The target is an HTH MerR-type domain-containing protein from the Patescibacteria group, possibly just one domain of it. The site combines a strand near the N-terminus, neighbouring helices and the C-terminal tail.

Target sequence: MADLKKKIRLDELPDLLTVREVAEILRVSPLTIKRWGKRGKLPAIRINSRGDRRYKKEAVLWLLGIQEKE

Starting antibody Fv: VH: EVQLVESGPALVKPTQTLTLTCSFSGFSASLRNIKISWIRQPPGKALEWLALIAVFGDLEYITYSSSLKTRLTISKDTSKSQVVLTMTNMDPVDTATYYCARLRKFEDSKSFTLDLWGRGTLVTVSS VL: QPVLTQPPSASGTPGQRVTISCSGSSSIFGSSEVSWYQQVPGTAPKLLIYGNSNRPSGVPDRFSGSKSATSASLAISGLQSEDEADYYCAADDTKNTWVQVFGGGTKLTVL

Predicted complex (target, then binder):
Amino acid sequence: MADLKKKIRLDELPDLLTVREVAEILRVSPLTIKRWGKRGKLPAIRINSRGDRRYKKEAVLWLLGIQEKE
Amino acid sequence: EVQLVESGPALVKPTQTLTLTCSFSGFSASLRNIKISWIRQPPGKALEWLALIAVFGDLEYITYSSSLKTRLTISKDTSKSQVVLTMTNMDPVDTATYYCARLRKFEDSKSFTLDLWGRGTLVTVSS
Amino acid sequence: QPVLTQPPSASGTPGQRVTISCSGSSSIFGSSEVSWYQQVPGTAPKLLIYGNSNRPSGVPDRFSGSKSATSASLAISGLQSEDEADYYCAADDTKNTWVQVFGGGTKLTVL
Repeated sequence: MADLKKKIRLDELPDLLTVREVAEILRVSPLTIKRWGKRGKLPAIRINSRGDRRYKKEAVLWLLGIQEKE
Repeated sequence: EVQLVESGPALVKPTQTLTLTCSFSGFSASLRNIKISWIRQPPGKALEWLALIAVFGDLEYITYSSSLKTRLTISKDTSKSQVVLTMTNMDPVDTATYYCARLRKFEDSKSFTLDLWGRGTLVTVSS
Repeated sequence: QPVLTQPPSASGTPGQRVTISCSGSSSIFGSSEVSWYQQVPGTAPKLLIYGNSNRPSGVPDRFSGSKSATSASLAISGLQSEDEADYYCAADDTKNTWVQVFGGGTKLTVL
């Protein structure tokens, strides 16, 4: 019943993405995304005092695109 | 070598739906890991980007021109090495040559570019 | 939506050097690379320059590209009659690196 989307409309996504949205796009765990943020591979933007994370869509797409070389 | 070939009707009546296919072949051709854009060019006018599909295994990432997004659908045909573009409610102003092109990144650059283009297919929408 | 502006036409004589400009906002050019496409009349576009100044295999070194904060240039040295074509600059959309924004094109006439 919980199905992963096989077709993602990028033009319907906001410019800033949540960890859950990034996890769905990249097909990696939220833990991996957090780890990439700490290492600078995918920088996170903190948007409130408790540190909710957002990610730029352009950076997510770039990272996804380079994983397809070869 | 990868090659791209567009196909579809040369003539369409107003209000009809246009369906175009982009077929690719060659030793390295693969629908599992490719990014394809559609671009059109009205006679004597500039290039206009329409849509993109990025295929990663069974996943499809899609985006459309904001001005045309309600009329466009792009998909891959999983049974064939083809990408399909559908454009609804055709009008004479949509008369153009339609191209598909591959988007890739070279190792010595940061950006993605259209490094391989099909020859294009002219679609005329009758008045 | 980003706009790339090119002069509508340019001209030169065989052997001369011609430069075609491409202007854009600093939001496009600040972090984006520019590419150039050549379209000979009656044919499909072909990639001429990527990454501001790089030539793909098969493109002669008389074609060169450069970029500043708000503009890019395509230079053609040793101009030849077969260089008569339309030239388009392009850059990534600022919100989606996979989306290309094209300039309006420059028609180069070789006199």

Numbering runs sequentially along each chain. Every structure and binding outcome here is computed, not measured.

At the start, heavy-chain E60 and I62 pair backbone to backbone with the target strand, while heavy-chain Y61 and light-chain W98 meet a hydrophobic patch around target L10 and L64. Each mutant is built on and compared with the reference, the best design so far.

## Heavy-chain 56 and light-chain 98

If the binder takes on heavy-chain F56Y and light-chain W98S, its engagement will likely be impaired. Originally F56 rests against target E68, while W98 covers target L10, L61, L64 and G65. The mutant cannot be placed reliably, so its contacts are unknown. Losing the indole is a plausible cause, but the changes come together.

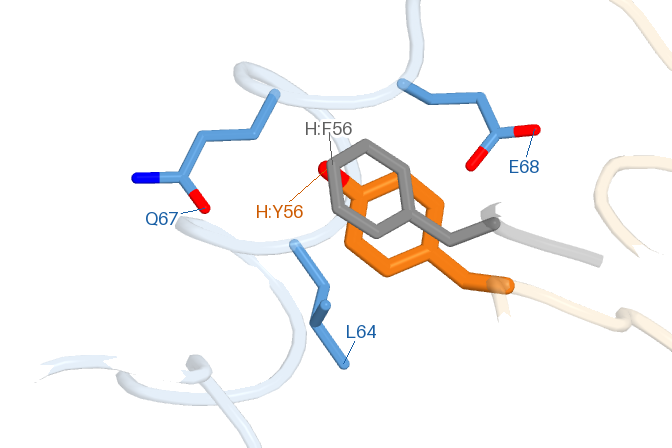
Heavy-chain F56Y near target L64, Q67 and E68, with the old side chain gray, the new one orange and target residues blue. Only one of the repeated predictions is pictured each time, with dashes for its possible hydrogen bonds; the text goes by what most predictions agree on, which may be fewer bonds.

## Heavy-chain 59

The binder is changed by heavy-chain L59R, and a large enhancement is predicted. In CDR-H2, leucine touches target K6 and R27. Arginine stays against R27 despite their like charges, while heavy-chain D58 gains a salt bridge to R27 and heavy-chain F112 reaches target W62. The aspartate may offset the repulsion, in surroundings too polar to suit leucine. This becomes the reference.

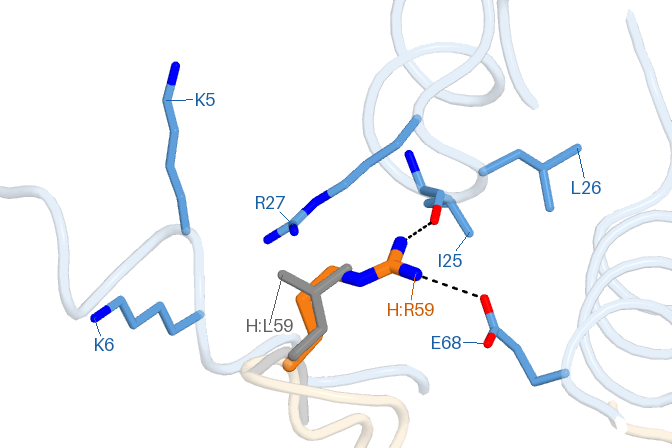
Heavy-chain L59R near target K6, I25 and R27.

## Heavy-chain 35

When it comes to heavy-chain K35S, predicted binding stays about where it was. This CDR-H1 lysine initially pairs with target E68, but in the reference only grazes target G65. Serine makes no lasting contact, and heavy-chain N33 loses its hydrogen bond to the target K69 backbone. Neither contact seems essential, and the reference stands.

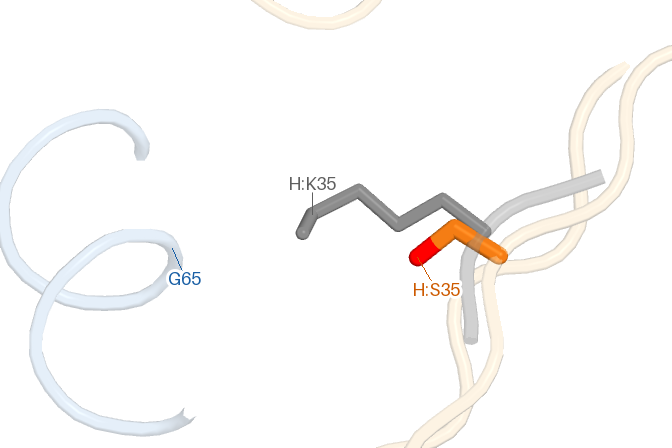
Heavy-chain K35S near target G65.

## Heavy-chain 61

With heavy-chain Y61I, engagement will likely be impaired. Both side chains contact target I8, L10 and L64, but only tyrosine can hydrogen-bond to the target I25 backbone. Light-chain N96 and W98 also lose interactions with target L61. Hydrophobicity alone appears insufficient, and tyrosine stays.

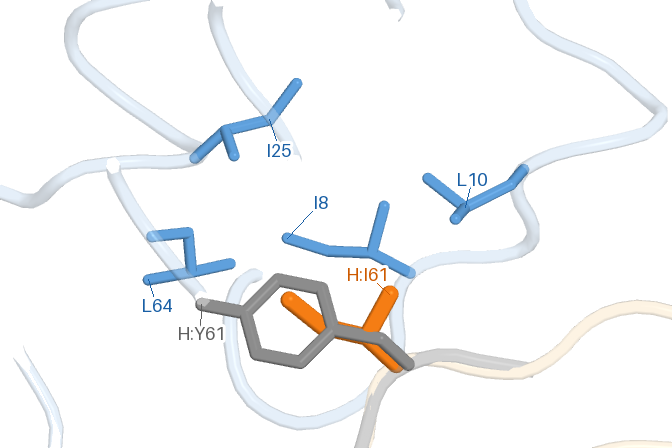
Heavy-chain Y61I among target I8, L10, I25 and L64.

## Heavy-chain 35 and 56

The binder is changed by heavy-chain K35H/F56R, with no net effect predicted. Histidine makes no stable contact. Arginine trades the phenylalanine's packing against target L64 and E68 for hydrogen bonds to the target L64 and Q67 backbones. Polar contacts may compensate for nonpolar ones at this helix end. Neither change is kept.

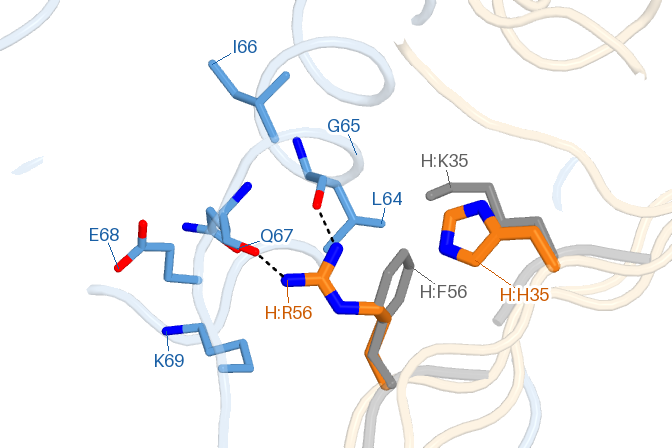
Heavy-chain K35H/F56R near target L64, G65, Q67 and E68.

## Heavy-chain 35 and 112

For heavy-chain K35L/F112Y, predicted binding gets much worse. Leucine has no steady partner. In CDR-H3, phenylalanine lies against target W62 and G65, whereas tyrosine only brushes G65 and I66. Light-chain T97 loses target W62, and light-chain W98 loses its hydrogen bond to the target L61 backbone. The loosening is widespread but cannot be assigned to either change, and both are dropped.

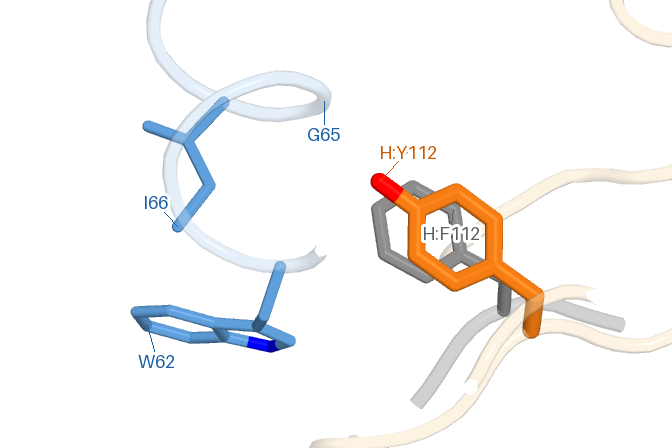
Heavy-chain F112Y near target W62, G65 and I66.

## Light-chain 97

If the binder takes on light-chain T97Y, engagement will likely be impaired. This CDR-L3 threonine sits against target L61 and W62. Tyrosine keeps only W62, which heavy-chain F112 loses, although heavy-chain K35 regains its salt bridge to target E68. The ring is probably too bulky here, and the reference stands.

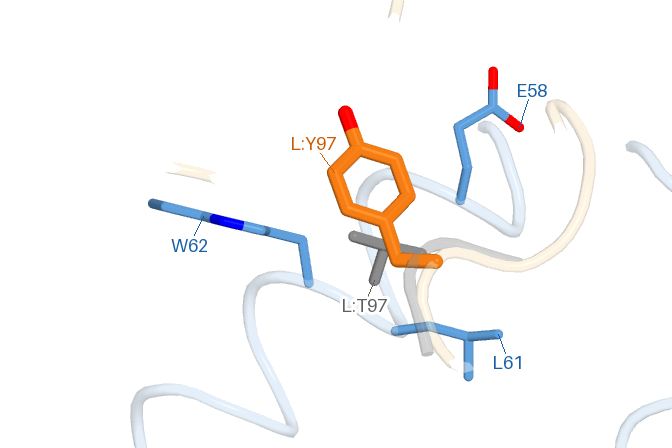
Heavy-chain T97Y's light-chain site

## Light-chain 95

Light-chain K95R brings no net change in predicted binding. Arginine reproduces the lysine's packing and salt bridge with target D15, as expected of another long, positive side chain. Heavy-chain F112 slips off target W62 at no evident cost. Lysine is retained.

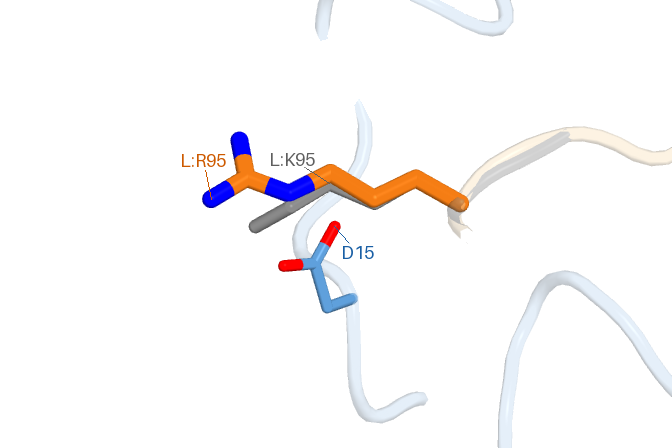
Light-chain K95R beside target D15.

## Light-chain 98

With light-chain W98N, predicted binding gets worse. Tryptophan spans target L10, L61, L64 and G65 and hydrogen-bonds to the L61 backbone. Asparagine merely skims L61, and neighbouring light-chain K95 and T97 lose packing too. As with the serine mutant, a small polar residue seems unable to cover this hydrophobic patch. Tryptophan stays.

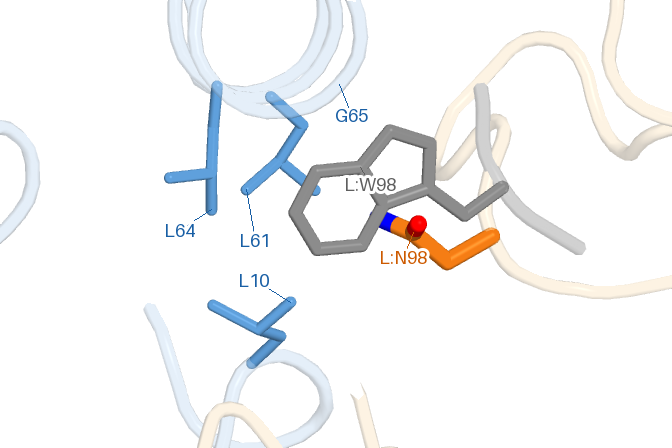
Light-chain W98N facing target L10, L61, L64 and G65.

## Light-chain 97

If the binder takes on light-chain T97P, engagement will likely be enhanced. Proline keeps the threonine's contacts with target L61 and W62 and adds E58. Its compact ring plausibly fits the helix surface better than tyrosine does, and may stiffen the loop. This becomes the reference.

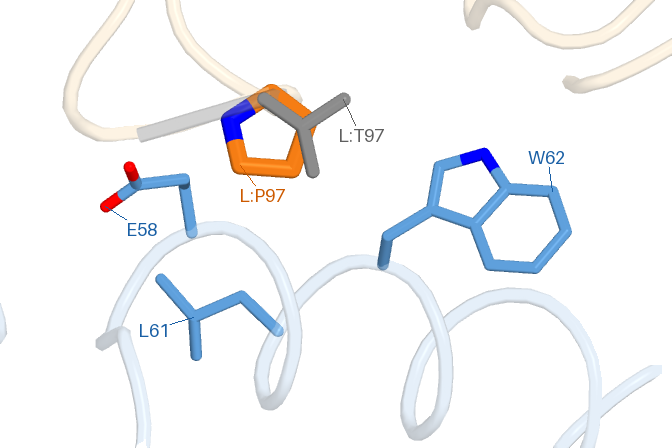
Light-chain T97P against target E58, L61 and W62.

## Heavy-chain 61

The proline-bearing reference is changed by heavy-chain Y61I, and impairment is predicted. Isoleucine keeps target I8 and L10 but loses both L64 and the hydrogen bond to the I25 backbone. That bond is missing in both isoleucine mutants, suggesting that the tyrosine's reach and hydroxyl matter. The change is discarded.

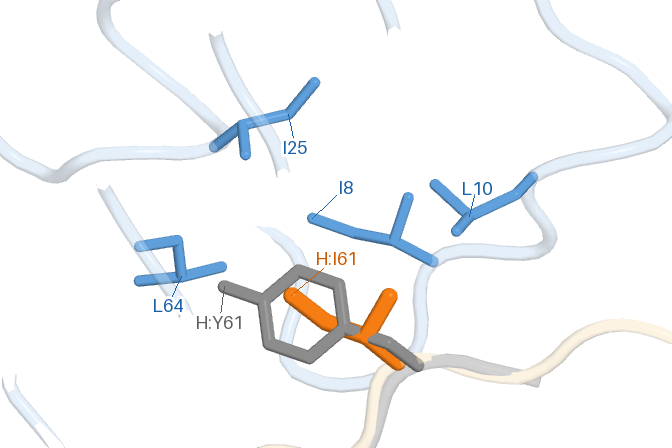
Heavy-chain Y61I among target I8, L10, I25 and L64.

## Light-chain 96

When it comes to light-chain N96K, predicted binding gets worse. Asparagine rests against target L61, while lysine finds no stable partner. Light-chain K95 loses its salt bridge to target D15, and heavy-chain K110 its hydrogen bond to target W62. A long, charged side chain may unsettle the loop beside this leucine, so asparagine stays.

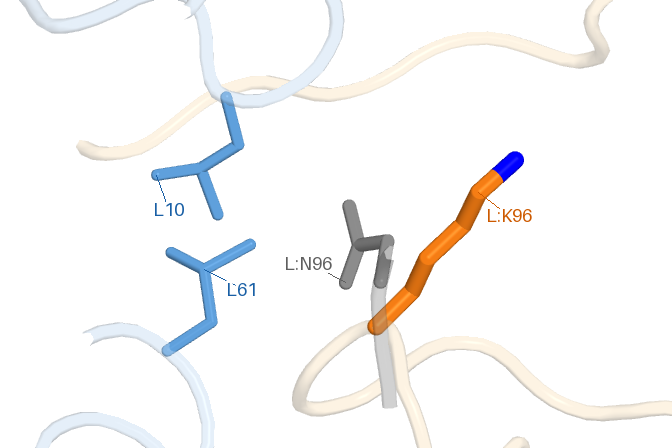
Light-chain N96K near target L10 and L61.

## Light-chain 94 and 95

With light-chain T94S/K95S, engagement will likely be enhanced. Position 94 grazes target E58 both before and after. S95 gives up the salt bridge to target D15 and only brushes D15, K57, E58 and L61. The contacts do not explain the gain, and neither change is tested alone. Both enter the reference.

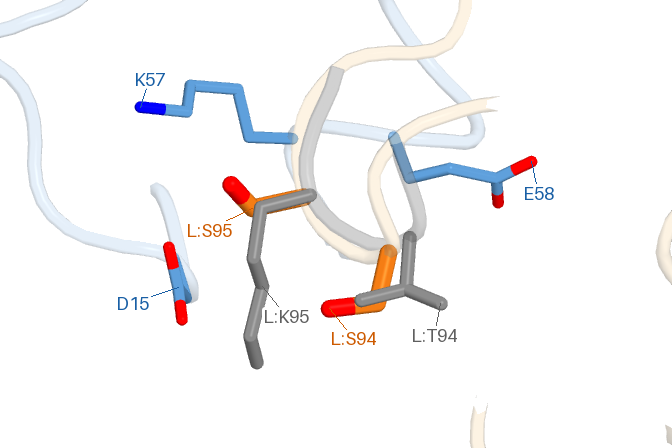
Light-chain T94S/K95S near target D15, K57 and E58.

## Heavy-chain 112

The binder is changed by heavy-chain F112Y alone, and impairment is predicted. The ring leaves target G65 for W62 and E70, hydrogen-bonding to the latter. Meanwhile light-chain W98 loses target G65 and heavy-chain K105 loses target I66. Glycine lets rings lie close to the helix, and the added hydroxyl seems to disrupt that fit. Phenylalanine stays.

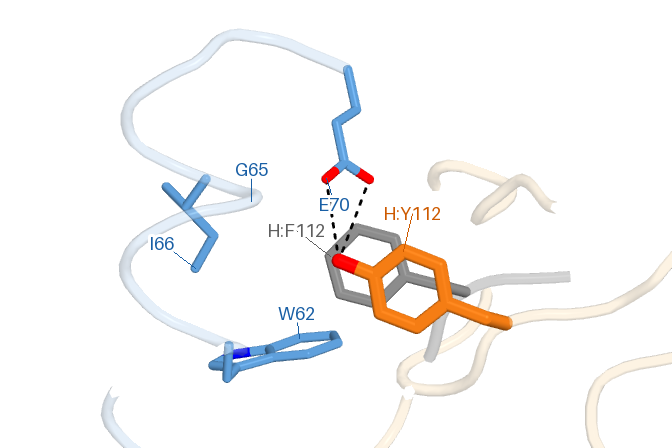
Heavy-chain F112Y near target W62, G65, I66 and E70.

## Heavy-chain 110

For heavy-chain K110R, predicted binding stays about level. The hydrogen bond to target W62 comes from this CDR-H3 residue's backbone, which probably explains why it survives. Arginine adds packing against W62 without clear benefit and is not adopted.

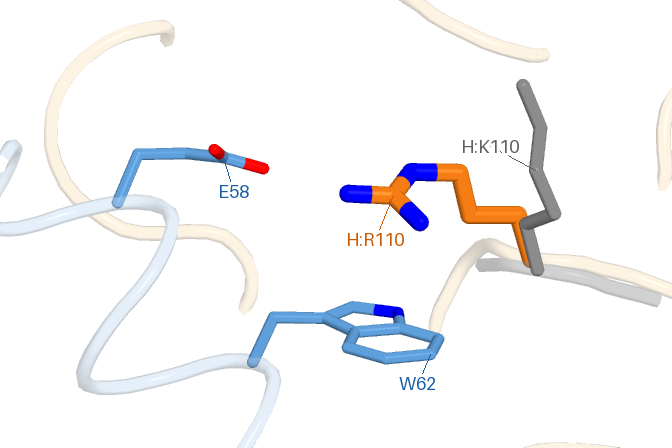
Heavy-chain K110R near target E58 and W62.

## Heavy-chain 109 and 112

If the binder takes on heavy-chain S109A/F112Y, engagement will likely be impaired. Position 109 has no lasting contact either way. Tyrosine again trades target G65 for E70, light-chain W98 loses target G65, and heavy-chain K105 and K110 lose target I66 and W62, respectively. This resembles F112Y alone, making tyrosine the likely cause. The reference stands.

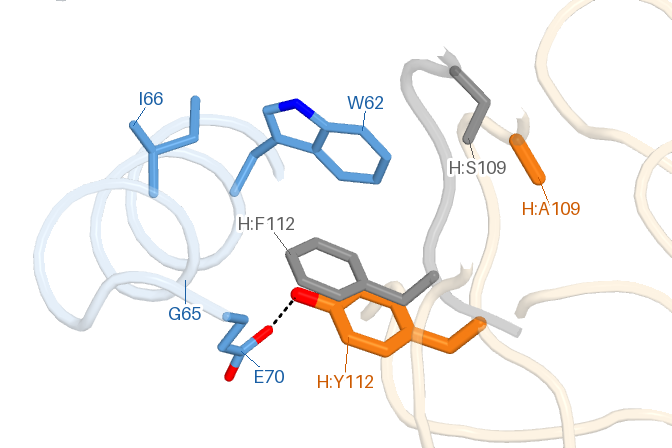
Heavy-chain S109A/F112Y near target W62, G65, I66 and E70.

## Heavy-chain 32

Heavy-chain R32K has no net predicted effect. Neither side chain at this CDR-H1 position holds a contact with the target, and the charge is conserved. The reference is unchanged.

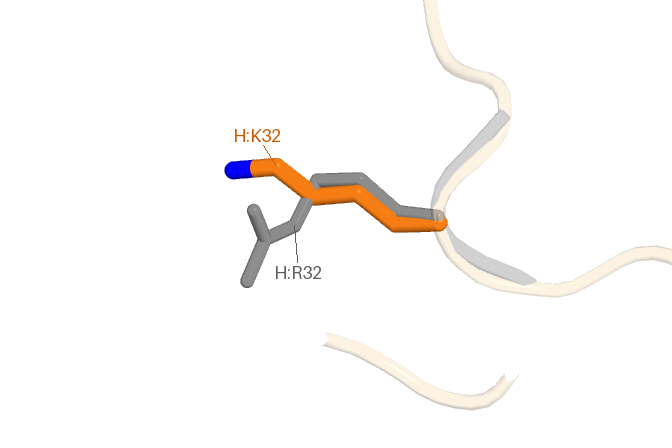
Heavy-chain R32K, with no target residue close enough to draw.

## What this target wants

The best design carries heavy-chain L59R and light-chain T94S/K95S/T97P. It is predicted to bind far better than the start, with a confidently modelled interface.

Final sequence: VH: EVQLVESGPALVKPTQTLTLTCSFSGFSASLRNIKISWIRQPPGKALEWLALIAVFGDREYITYSSSLKTRLTISKDTSKSQVVLTMTNMDPVDTATYYCARLRKFEDSKSFTLDLWGRGTLVTVSS VL: QPVLTQPPSASGTPGQRVTISCSGSSSIFGSSEVSWYQQVPGTAPKLLIYGNSNRPSGVPDRFSGSKSATSASLAISGLQSEDEADYYCAADDSSNPWVQVFGGGTKLTVL

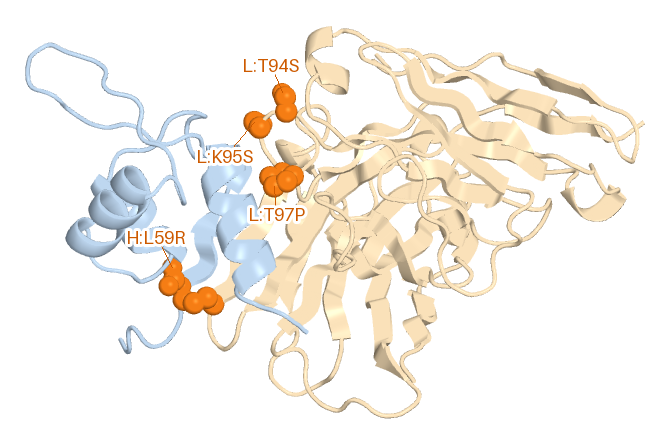
The final complex, with the target pale blue, the binder pale orange and side chains that differ from the start as orange spheres.

The predictions favor large aromatics on the hydrophobic patch: heavy-chain Y61, with its hydrogen bond to the target I25 backbone, and light-chain W98 across target L10, L61, L64 and G65. Heavy-chain F112 suits target G65. The strand pairing through heavy-chain E60 and I62 persists, though neither position is varied.

Beside target R27, they favor heavy-chain R59 next to D58, and in the final model R59 also hydrogen-bonds to the target E24 backbone. Against the helix bearing target L61, they favor compact light-chain residues: N96, P97 and the serine pair at 94 and 95. The salt bridge to target D15 appears dispensable, and heavy-chain 32, 35 and 110 tolerate some substitution.

They disfavor isoleucine at heavy-chain 61, small polar residues at light-chain 98, lysine at light-chain 96, and tyrosine at light-chain 97 or heavy-chain 112, even where that tyrosine gains a hydrogen bond.